Student: The target is a Kazal-like domain-containing protein from Protacanthopterygii: MFVCILNVVSLYQRQCFPMCYNYQLPGCPFNFEPVCGSNGVTYANECVLCDTIRETRRKILIVKCGPC

The starting nanobody, numbered sequentially, is: QVQLVESGGGLVQPRGSLRLSCAASGFTHPIVYMSWYRQAPGKEREMVSTIKISNGYTNYSDSVKGRFTISRDNAKNTVYLHMNSLKPEDTAVYYCNAQSPEPVPWGQGTQVTVSS

Predicted starting complex, target first:
Amino acid sequence: MFVCILNVVSLYQRQCFPMCYNYQLPGCPFNFEPVCGSNGVTYANECVLCDTIRETRRKILIVKCGPC
Amino acid sequence: QVQLVESGGGLVQPRGSLRLSCAASGFTHPIVYMSWYRQAPGKEREMVSTIKISNGYTNYSDSVKGRFTISRDNAKNTVYLHMNSLKPEDTAVYYCNAQSPEPVPWGQGTQVTVSS
Repeated sequence: MFVCILNVVSLYQRQCFPMCYNYQLPGCPFNFEPVCGSNGVTYANECVLCDTIRETRRKILIVKCGPC
Repeated sequence: QVQLVESGGGLVQPRGSLRLSCAASGFTHPIVYMSWYRQAPGKEREMVSTIKISNGYTNYSDSVKGRFTISRDNAKNTVYLHMNSLKPEDTAVYYCNAQSPEPVPWGQGTQVTVSS
């Protein structure tokens, strides 16, 4: 998972593109590793943020690891 | 005004059953996931169950697998938590949450107490 493991990008720019190509399941895993989206919304994990992008066709970036 | 309202909590005996409800209103964007969390006194809030609204995909924490079932009624924007085989360890305030492109405040929660 490039975004959370590579915190340098999010810390350097405060906004990172989520790496959604790894998430192809019918639903996301149950892990709670929150990320803060550029829309001010806390997502339970990057997979959930990626599902939100996919389901709503909105551009959402990660502004930090952890909750908003 | 985005709002989540939890209901259905109460006092129940061990091995009893209870159904919680979470009604969502005021959303202007799609809800992608709905989730149940709980918080026992002196503990951190923990995830209990999730459901993906578009396809009904569900997940559960290990502590509730086989005992709790999350379900949805998309026509009413409502999810349920069916709790069976309740244990004293399930005593907590249960909160509903939603994942959406818009911010969602926590509700007041609903108290579940399992005691002999």

Tutor: Every structure and binding effect here comes from computation rather than measurement.

Student: What does V32L do in the binder's CDR1?

Tutor: V32 packs against the target's helical D51, T52 and E55. With leucine, predicted affinity decreases. The D51 contact disappears, as do contacts made by binder H29, P30 and S100, so the longer side chain may displace the loops.

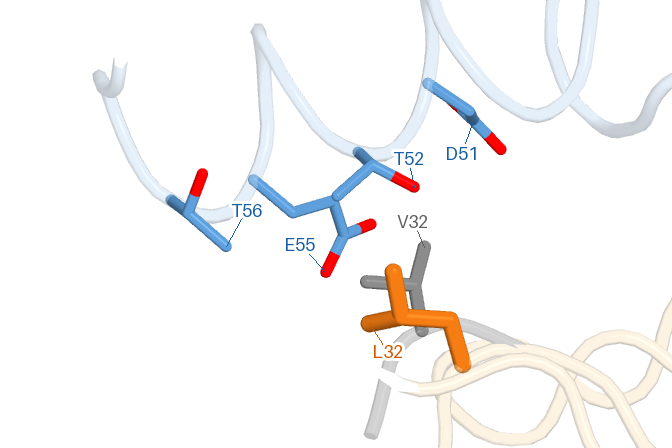
V32L beside target D51, T52, E55 and T56, with the old side chain gray, the new one orange and the target blue. Only one of the repeated predictions is pictured each time, with dashes for its possible hydrogen bonds; the text counts only contacts that most of the models share.

Student: And N59I in CDR2?

Tutor: N59 hydrogen-bonds to the backbone of target C28 and touches F30. The mutation is predicted to be advantageous, making this mutant the current lead. The hydrogen bond goes, but isoleucine stays against F30, which binder Y33 and Q99 now also reach. That aromatic ring probably prefers nonpolar neighbors.

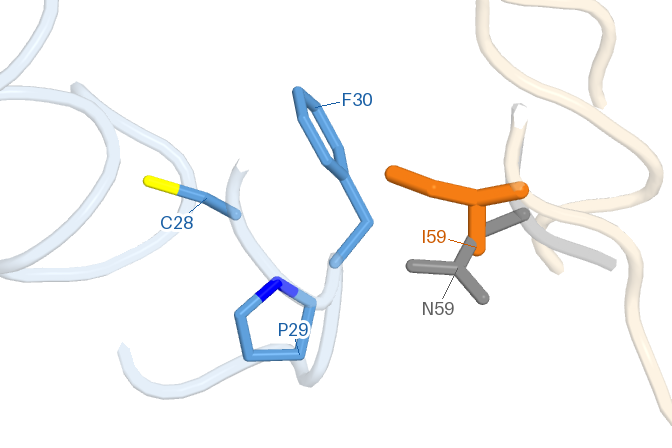
N59I with target C28, P29 and F30.

Student: What about P101A in CDR3?

Tutor: P101 touches target T52, T56 and R58, and its backbone bonds to N39. Predicted affinity increases, so alanine joins the lead. It keeps N39 and T56, while binder S100 regains a backbone hydrogen bond to target Y43. Removing proline's ring may let the loop settle.

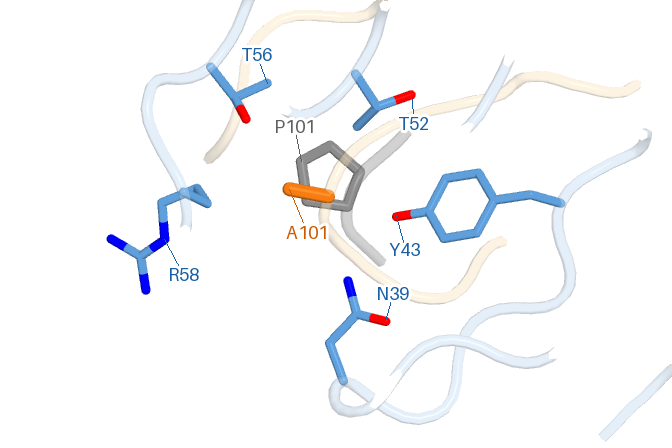
P101A amid target N39, Y43, T52, T56 and R58.

Student: How does S100D fare?

Tutor: S100 meets target Y43 through that backbone bond. Aspartate is predicted to be damaging. The bond survives and binder E102 gains a salt bridge to target R58, but binder H29 and P30 lose their packing, which may outweigh the gain.

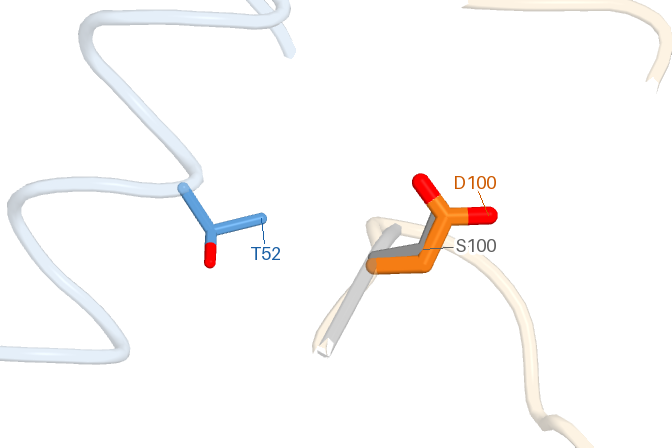
S100D near target T52.

Student: What happens with T50E?

Tutor: T50, in CDR2, rests against target F30. Predicted affinity decreases sharply. Glutamate still touches F30, but binder Q99 loses its bond to target A44. Burying a charge against a hydrophobic ring is probably costly.

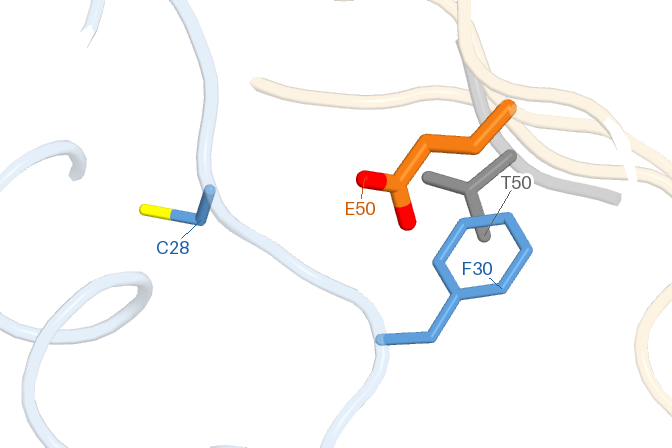
T50E with target C28 and F30.

Student: What about K52G+N55L+A101G?

Tutor: Binder K52 forms salt bridges with target D51 and E55, and both it and binder N55 bond to the backbone of target P26. A101 contacts target N39 and T56. The combination is predicted to be severely damaging, and no reliable binding mode emerges. Lost charge pairing and floppier loops are plausible causes, but the three mutations cannot be separated.

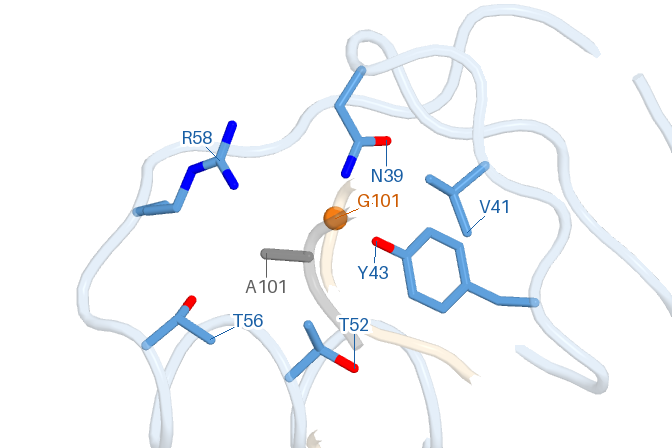
A101G among target N39, V41, Y43, T52, T56 and R58.

Student: And H29E+K52R+Q99V?

Tutor: H29, in CDR1, touches target R58, and K52 holds the acidic pair. Q99, in CDR3, packs against target F30, Y43 and V48 and bonds to the T42 and A44 backbone. Predicted affinity increases, and all three enter the lead. E29 forms a salt bridge with R58, R52 preserves lysine's polar contacts, and V99 keeps the packing without the hydrogen bonds. Charge pairing and nonpolar fit may both help, though neither is isolated.

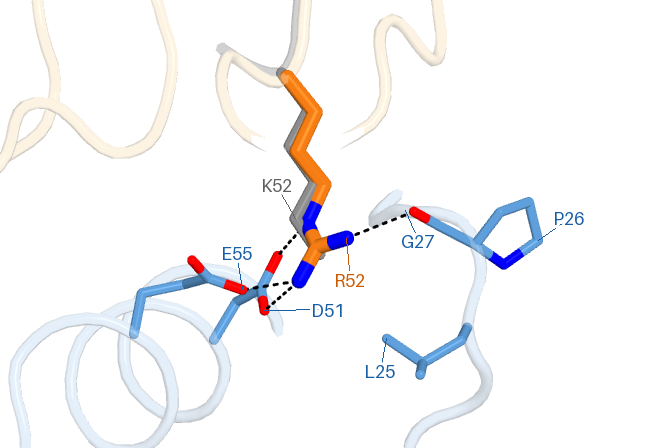
K52R with target L25, P26, G27, D51 and E55.

Student: What does Y33R+R52Y+I59A do?

Tutor: Y33, in CDR1, bonds to target D51 and the C28 backbone and packs against F30, V48 and D51. R52 pairs with the acids, while I59 covers target P29 and F30. A large decrease in affinity is predicted. R33 only grazes the target, Y52 makes hydrogen bonds but no salt bridges, and A59 loses P29. Any of these could contribute.

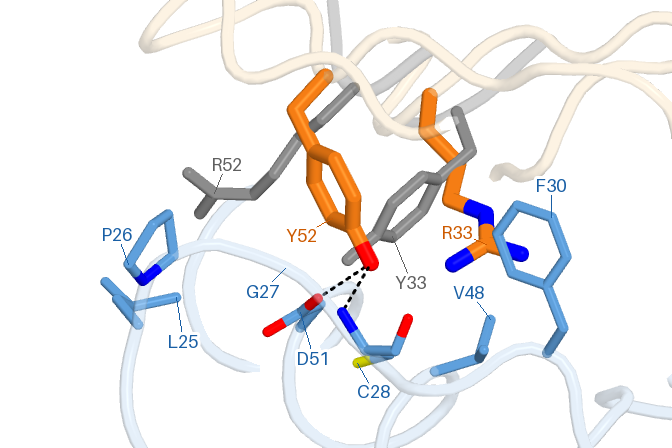
R52Y and Y33R with target L25, P26, G27, C28, F30, V48 and D51.

Student: What about S100G?

Tutor: In the lead, S100 still bonds to target Y43 through its backbone. With glycine, predicted affinity decreases. The bond remains, but neighboring V99 loses target F30 and V48, suggesting that serine helps shape CDR3.

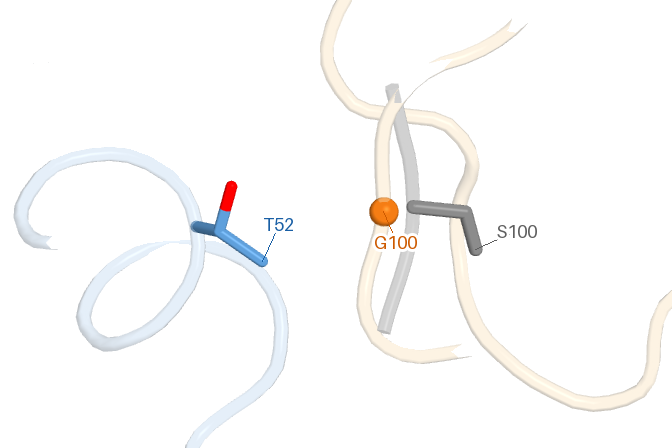
S100G near target T52.

Student: And Y57F in CDR2?

Tutor: Y57 lies against target P26 and G27. Phenylalanine is predicted to be tolerated, with no clear gain, so the lead keeps tyrosine. The packing is the same, which suggests the hydroxyl is dispensable.

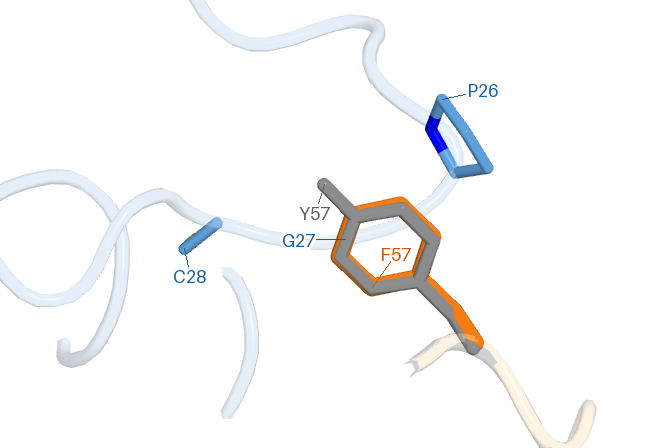
Y57F with target P26, G27 and C28.

Student: How does S100N compare?

Tutor: It replaces the same serine whose backbone meets target Y43, and is predicted to be damaging. Again the bond persists, while binder V99 loses target V48. Since aspartate, glycine and asparagine all fall short, serine's particular size and backbone preferences may suit this loop.

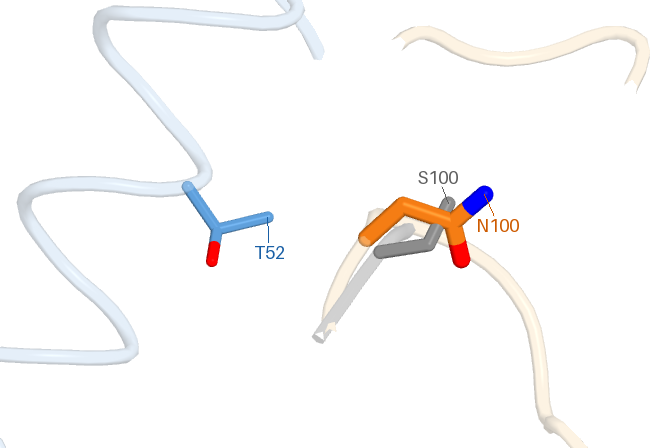
S100N near target T52.

Student: What if R52K restores the lysine?

Tutor: Binder R52 engages target D51, E55 and the P26 backbone. Predicted affinity is essentially unchanged, and arginine stays. Lysine makes the same bonds, so either positive charge appears sufficient. The earlier triple mutant's gain therefore probably came from H29E, Q99V or both.

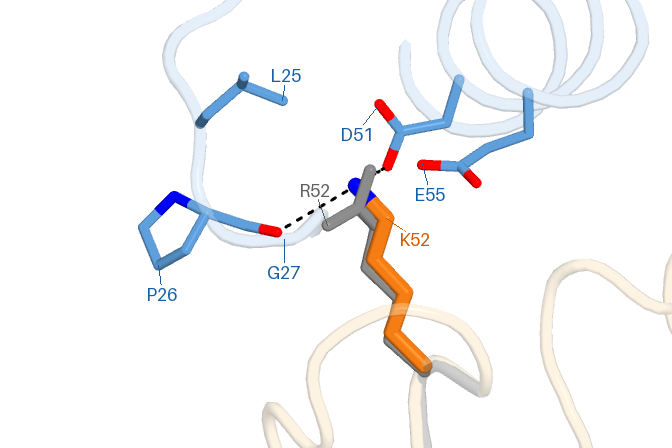
R52K with target L25, P26, G27, D51 and E55.

Student: What about P30D in CDR1?

Tutor: P30 packs against target T56. The mutation is predicted to be neutral and is not kept. Aspartate only brushes target E55 and T56, so proline's contact seems to contribute little.

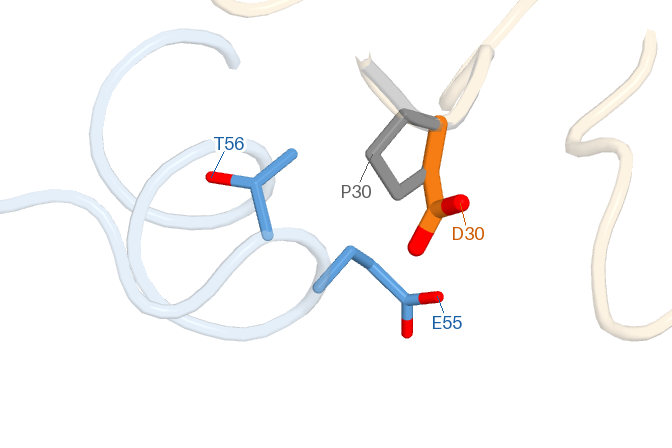
P30D beside target E55 and T56.

Student: And V32G+Y57R+A101T?

Tutor: V32 sits against the target helix, Y57 against target P26 and G27, and A101 against target N39, T56 and R58. Predicted affinity decreases steeply, and the modelled complex is too uncertain to read contacts from. Disturbing all three loops may remove too much packing, but no single mutation can be blamed.

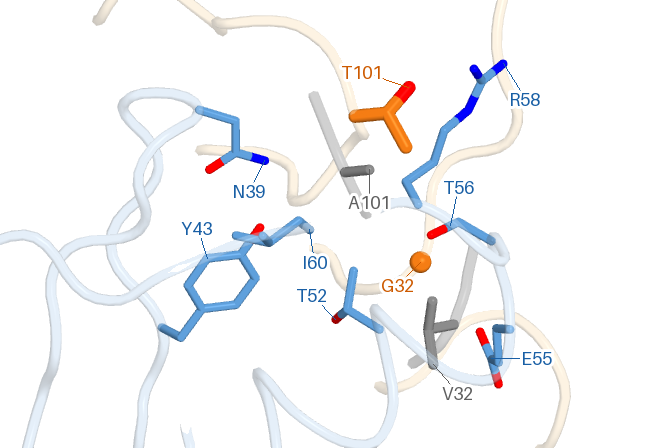
A101T and V32G with target N39, Y43, T52, E55, T56, R58 and I60.

Student: What does V32M do?

Tutor: Valine touches target D51, T52 and E55. Methionine is predicted to be damaging. It trades D51 for T56, while binder S54 loses its bond to target E55 and A101 loses its packing. Like leucine, it may be too long for this space.

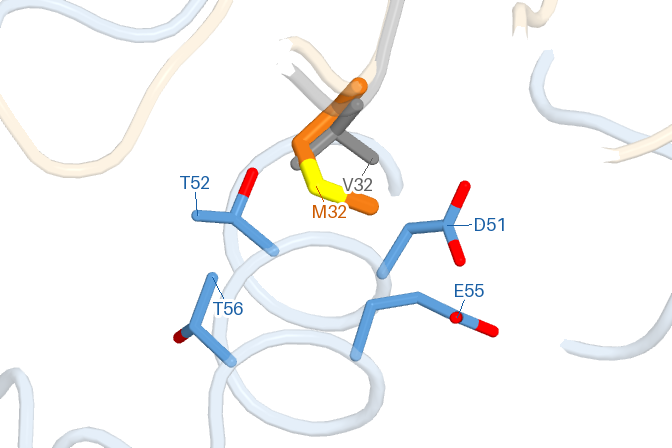
V32M with target D51, T52, E55 and T56.

Student: How about Y57H+A101Y+E102I?

Tutor: Y57 covers target P26 and G27, A101 contacts target N39, T56 and R58, and E102 in CDR3 scarcely reaches target V41. The set is predicted to be tolerated, leaving the lead unchanged. H57 keeps the packing, Y101 packs against target N39, R58 and I60, and I102 remains peripheral. There seems to be room for a ring at 101, although gains and losses could be cancelling.

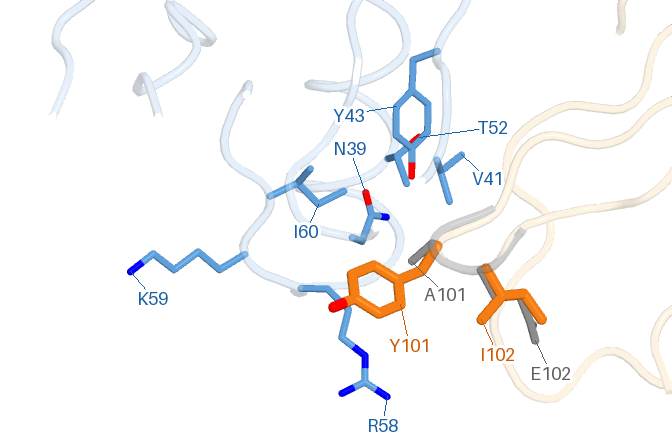
A101Y and E102I with target N39, V41, Y43, T52, R58, K59 and I60.

Student: Which design comes out best?

Tutor: The one carrying H29E+K52R+N59I+Q99V+P101A, with a confidently modelled interface and predicted affinity far above the start: QVQLVESGGGLVQPRGSLRLSCAASGFTEPIVYMSWYRQAPGKEREMVSTIRISNGYTIYSDSVKGRFTISRDNAKNTVYLHMNSLKPEDTAVYYCNAVSAEPVPWGQGTQVTVSS

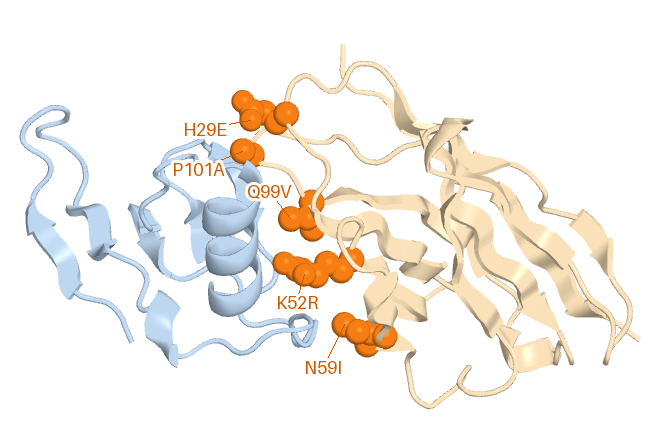
The final complex, with the target pale blue, the binder pale orange and the mutated side chains as orange spheres.

Student: So what does this target want from a binder?

Tutor: The predictions favor nonpolar packing around target F30, Y43 and V48, supplied by binder I59 and V99 alongside Y33 and an uncharged T50. They also favor complementary charges: arginine or lysine at binder 52 for target D51 and E55, and probably glutamate at binder 29 for target R58. Against the target helix, compact valine at binder 32 is preferred. In CDR3, serine at 100 and alanine rather than proline at 101 support backbone bonds to target Y43 and N39. Binder 57 accepts other rings, and binder 30 looks permissive.

The predictions argue against a charge at binder 50, longer side chains at 32, and replacing S100. They also disfavor the combinations that strip the positive charge from 52 or remove packing from several loops at once.